User: The surface this minibinder covers on the Chloroflexus regulatory protein MarR is mostly helical, with methionines and leucines lying among polar and charged side chains.

The target is: MYHELDPPYTAEQVAKLFNLVHSELMGQSMETLLQFLQRSNLSMPRLVSLMYIQRQRATTISSLSEHLNLTLGTTSQMIEQLVQDGLVERSEAPHDRRQKLVSLTATGEAIVAEARQIRLHEASRHLSRLPPALLAQLGQALHAACREWNLVTTT

The starting binder is: MTLEEELEALKKDYQEKNAKVEKELLEVIKFIREKMKKNNDDDDSFDRKVYLADIFNDVPDKDFLRLVKLDVDFHDKVRKAKEKFKQ

Backbone model:
């Protein structure tokens, strides 16, 4: 007789387990991130904007406003400040000079990289408490899933 | 009152309001995590913990809009203060 949590697992059972593990790995990362923002004189909305711009490599103010669920005016004000702070720069789309793009500067990239490291460090701290054999099995399964979904390059 | 004094007062007001929202966020997160770790002795406990984890993922979105409003209001006040003292 199978318990719901015994192998073989269904996709639904794996999704539930992933959700629980993910919430545990996030742990204290929000508090740590807020401390980083304070010492960097950067607000959470501005960091979220930088992260979206980095993920898109370059984007329009319209796309950013839709992502943030903010008005174009509000989004434009935030972007103007980020440009003045040297974190974002404006350019023109390669095939449409009327379309204005925003992208990160090197300084903006560094800020996003540090914020990303804060989250990775918190997750790594939790994962390091696992027995080594379990961590290896988890890593193998996650890596296989990443290959299946083309999230990693195989060579 | 000097521009520097006005800007410092605006910064202090923003920091107080922003810290209040951040504290509320952390309190909700801590509450949800405590409820997730509380042991009930049946299968409903697992499904309840999965439900709480789903809610945990949604909490930051609501506070994001509050933080945007504080950020935009603060920078607008700073801009207006600088314009006033240029005269």

How do they meet?

Reply: The binder's first helix lies across target M30 and L34, while its second runs from target K16 and L20 past P45 and R46 to M78. All structures and binding outcomes here are computational estimates, not measurements.

User: What does F64R/D71S/H75Y, in the second helix, do?

Reply: It is predicted to impair binding severely. Originally, F64 rests against target P45, V48 and L68, D71 hydrogen-bonds to target S43, and both D71 and H75 engage target R46. The variant cannot be placed reliably, but putting charge in a nonpolar patch and removing D71's salt bridge are plausible costs.

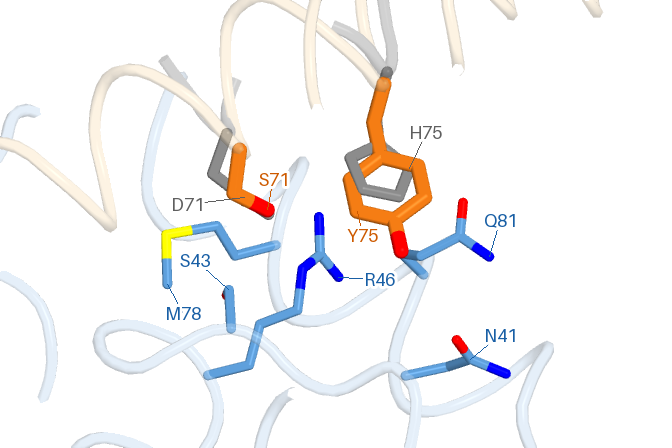
H75Y and D71S beside target S43, R46 and Q81, with old side chains gray, new ones orange and target residues blue. Dashes in these pictures mark polar contacts in a single prediction; only those that persist from model to model count as bonds in the text.

User: And R33Y/F64Y, one change in each helix?

Reply: That ranks lower, so the starting design stays. R33 normally hydrogen-bonds to the backbone of target S23. The new arrangement is uncertain, though tyrosine may lose that bond, and Y64's hydroxyl may suit its nonpolar surroundings poorly.

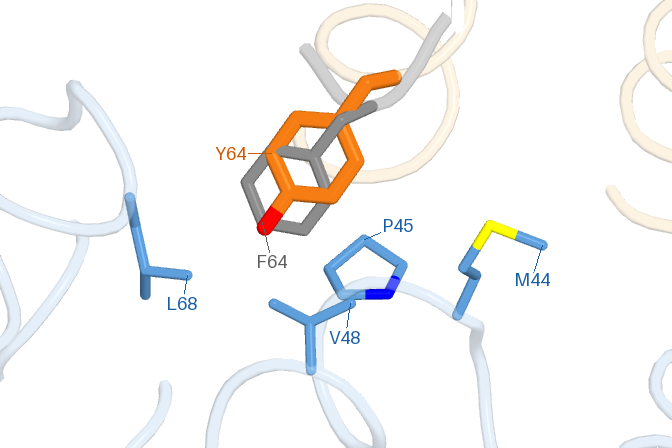
F64Y among target M44, P45, V48 and L68.

User: What about D61A/L67F, in the second helix?

Reply: It is predicted to improve binding greatly and becomes the running best. L67 touches target P45, whereas F67 also reaches target M44, probably burying more nonpolar surface. Position 61 has no lasting contact either way, but its contribution cannot be separated.

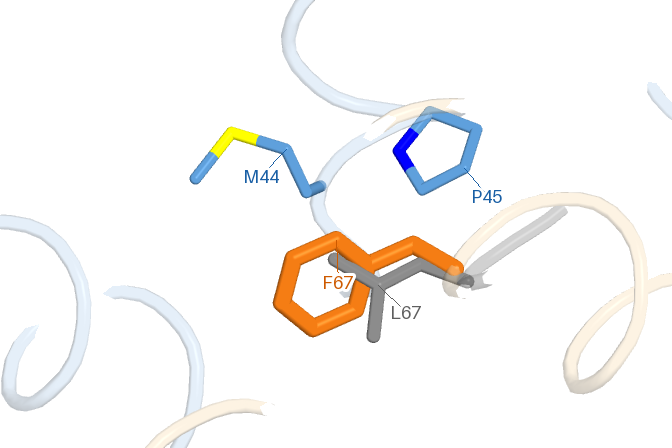
L67F beside target M44 and P45.

User: How does E22G/I29Y fare in the first helix?

Reply: It ranks far below the running best. Y29 keeps target M30 and adds L34, but G22 gives up most of glutamate's contact with that leucine, and binder L25 and L26 leave the methionine. Glycine may also destabilize the helix.

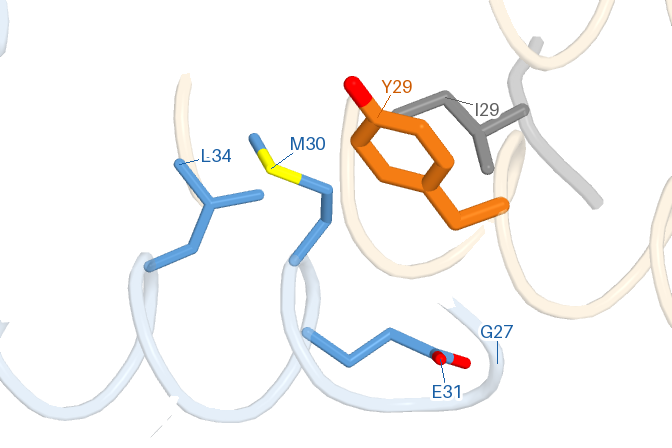
I29Y near target G27, M30, E31 and L34.

User: What of M36H/V50W/V68L, spanning both helices?

Reply: This trial is computed to be highly unfavorable. In the running best, M36 grazes target L20 and S23, V50 sits against target K16 and L20, and V68 meets target P45 and L70. Tryptophan may be too bulky, but without a dependable structure the cause stays open.

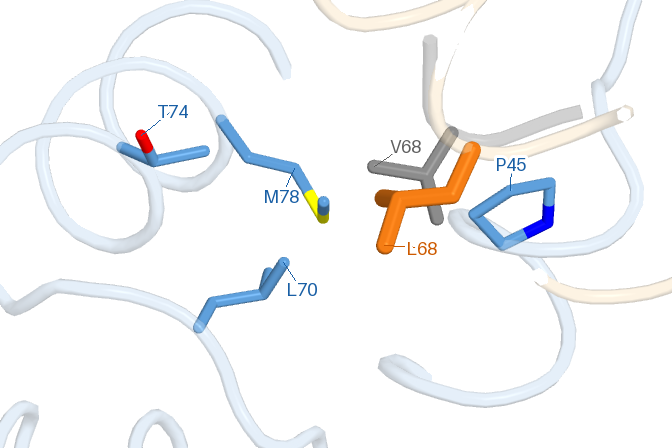
V68L near target P45, L70, T74 and M78.

User: And F56H/D71E/V72A, along the second helix?

Reply: It ranks higher and is carried forward. H56 stays against target S23 and M26 and adds a hydrogen bond to the serine. E71 keeps aspartate's bonds to target S43 and R46, while its longer chain reaches target P45 and M78. Position 72 remains peripheral. Binder N57 gains hydrogen bonds to the target backbone, although H75 loses its bond to target R46. Better polar pairing may explain the net gain.

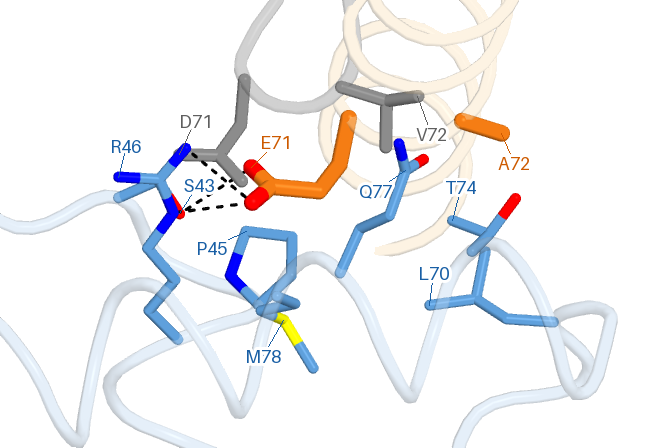
D71E and V72A with target S43, P45, R46, T74 and M78.

User: What happens with Y14K/D47E/V68L, across both helices?

Reply: Binding is predicted to be much impaired. Beforehand, Y14 skims target S43 and R46, D47 pairs with target K16 near E4, and V68 touches target L70. No trustworthy pose emerges, but K14 could repel the arginine, and E47 could approach the target's glutamate.

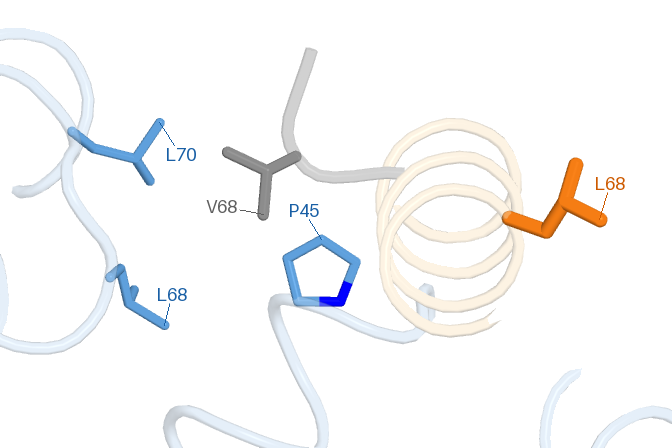
V68L with target P45, L68 and L70.

User: How about K49M/H75N, in the second helix?

Reply: It ranks far lower. M49 engages target L20 more fully than lysine does, but N75 abandons histidine's contacts with target T74, Q77 and M78. The binder shifts, pulling F46 off target L17 and L20 and breaking D47's salt bridge, losses that seem to outweigh the new contacts.

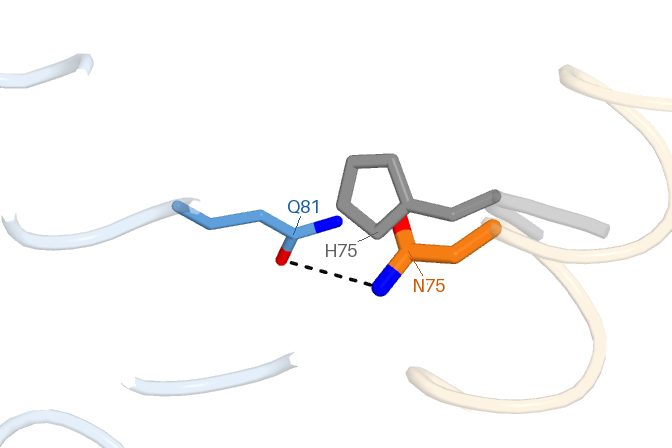
H75N beside target Q81.

User: And Y14F/L25F, in the first helix?

Reply: The ranking is essentially unchanged, so neither is kept. Position 14 remains at the margin. F25 adds target L34 to leucine's contact with target M30, so an extra contact need not bring a gain.

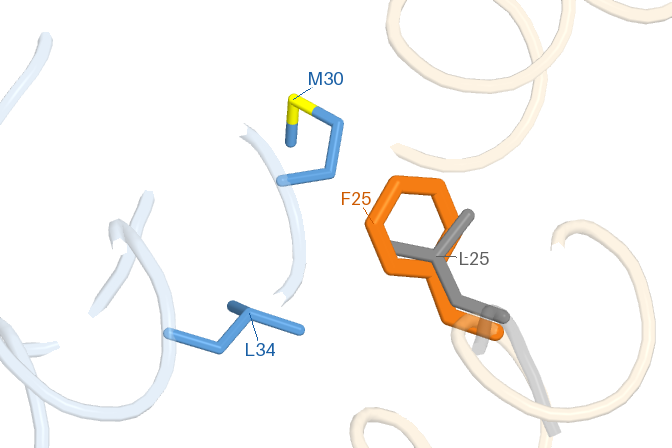
L25F beside target M30 and L34.

User: What does M36N/D42N do, in the first helix and the loop?

Reply: It is computed to be unfavorable. N36 loses methionine's light touch on target L20 and S23, while position 42 has no steady partner before or after. Binder L26, R33 and H56 also lose some packing, which may contribute.

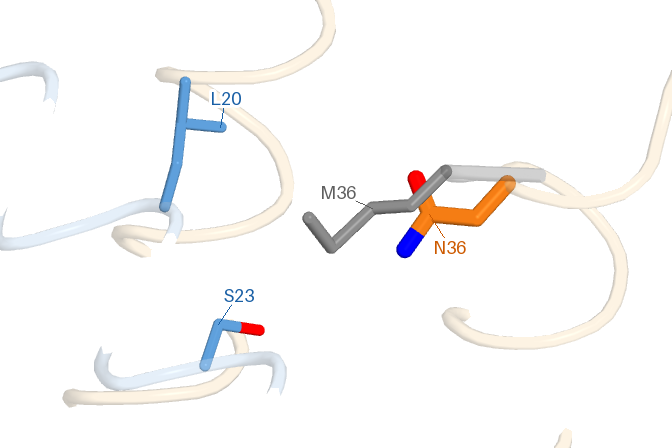
M36N near target L20 and S23.

User: And D43W/K49Y, in the loop and second helix?

Reply: That pair ranks far lower. D43 has no stable target contact, and K49 only brushes target L20. The variant's placement is uncertain, and these sparse contacts do not explain the drop.

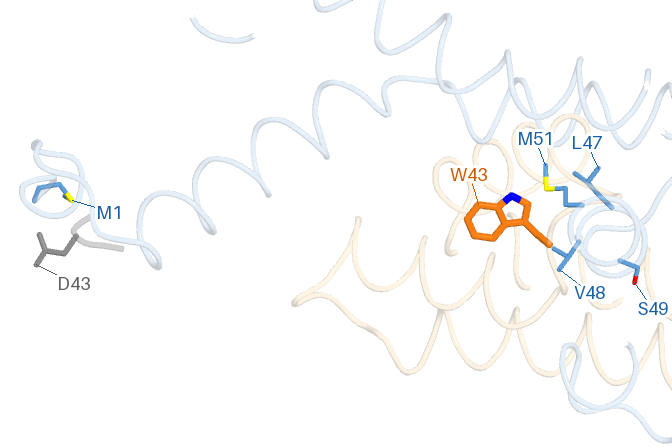
D43W with target M1, L47, V48, S49 and M51.

User: What about V68L/F74Y/H75L, in the second helix?

Reply: It is predicted to improve binding and becomes the running best. L68 touches target P45 as well as L70, and Y74 stays marginal. L75 covers target T74, Q77 and M78 as histidine does, perhaps matching their nonpolar portions better, and binder V78 gains target Q77. V68L also appears in two much poorer variants, so a group's outcome is no verdict on each member.

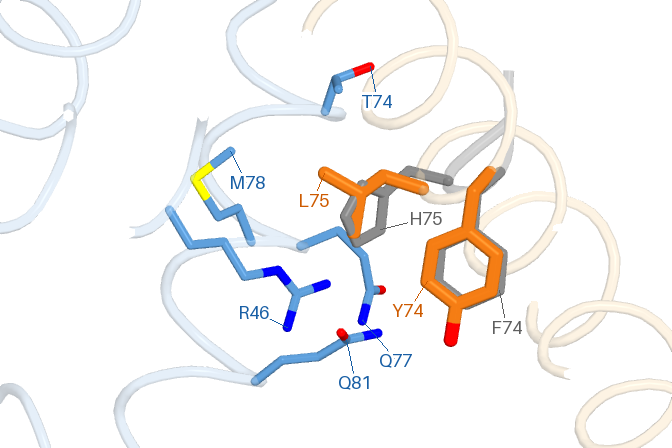
H75L and F74Y with target R46, T74, Q77, M78 and Q81.

User: How does Q15K/K49F/K62Y, across both helices, compare?

Reply: It is computed to be strongly unfavorable. Of the original residues, only K49 even grazes the target, at L20, and no reliable complex offers an explanation. Every replacement of K49 accompanies a large drop, though always alongside other changes.

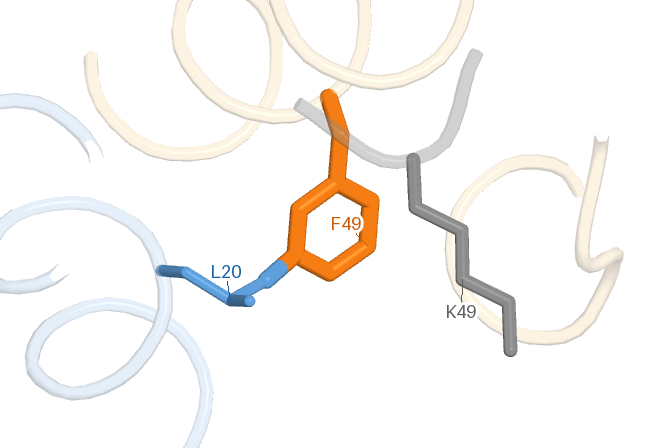
K49F beside target L20.

User: And F46L/N57K/E71N, in the second helix?

Reply: This is predicted to impair binding sharply. In the running best, F46 nestles among target L5, K16, L17 and L20, N57 hydrogen-bonds to target N19, H22 and S23, and E71 pairs with target R46. The new pose is unresolved, but shrinking F46, lengthening N57 and neutralizing E71 could each disturb an anchor.

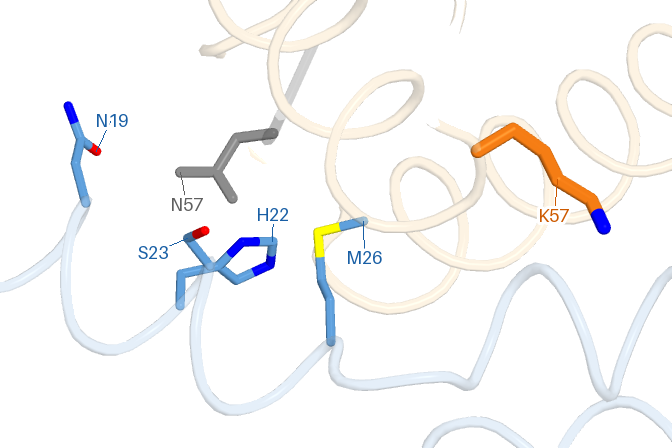
N57K near target N19, H22, S23 and M26.

User: What of D42N/D43G/F67M, in the loop and second helix?

Reply: It ranks about level, and the running best stands. The loop positions still lack steady contacts, and M67 covers target M44 and P45 as phenylalanine does, suggesting that a flexible nonpolar chain can serve there too.

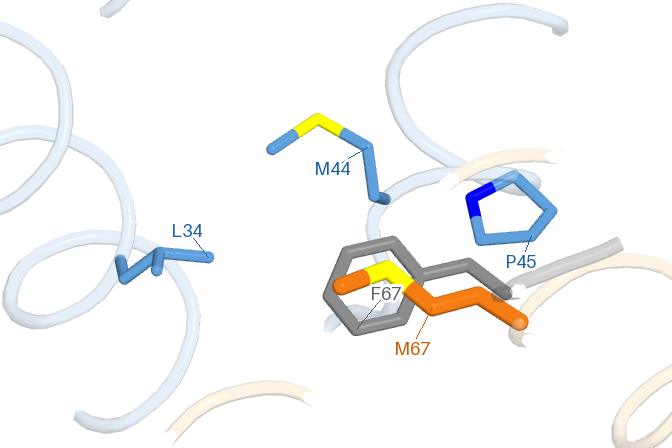
F67M with target L34, M44 and P45.

User: Which design is best overall?

Reply: The one carrying F56H/D61A/L67F/V68L/D71E/V72A/F74Y/H75L ranks far above the start, with a confidently predicted interface.

Its sequence is: MTLEEELEALKKDYQEKNAKVEKELLEVIKFIREKMKKNNDDDDSFDRKVYLADIHNDVPAKDFLRFLKLEADYLDKVRKAKEKFKQ

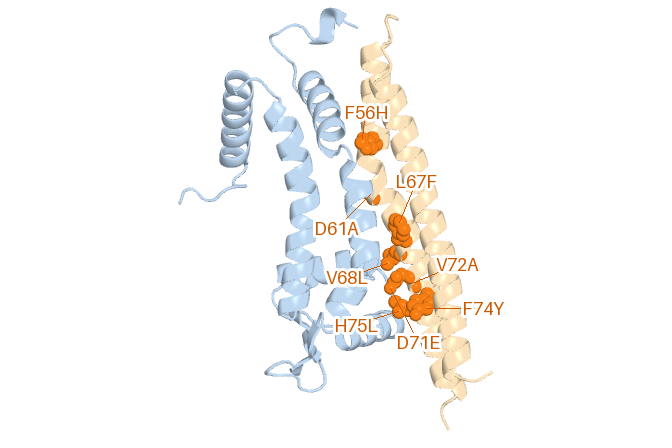
The final complex, with the target pale blue, the binder pale orange and side chains that differ from the start as orange spheres.

User: What does this target want from a binder?

Reply: The predictions favor nonpolar patches joined by specific polar contacts. Binder F46 and V50 cover the area around target L20, while binder L25, L26 and I29 cover the stretch from target M30 to L34. Around target P45, the favored binder residues are phenylalanine at 64, phenylalanine or methionine at 67 and leucine at 68, with another leucine at 75 against target M78. Binder H56 and N57 supply hydrogen bonds around target S23, and an acid at 71 meets target S43 and R46.

The predictions disfavor variants with polar groups at binder position 64, a neutral residue at 71, glycine at 22, bulky rings at 29 or 50, or a replacement for K49. Since every trial combines changes, each of these preferences remains an inference.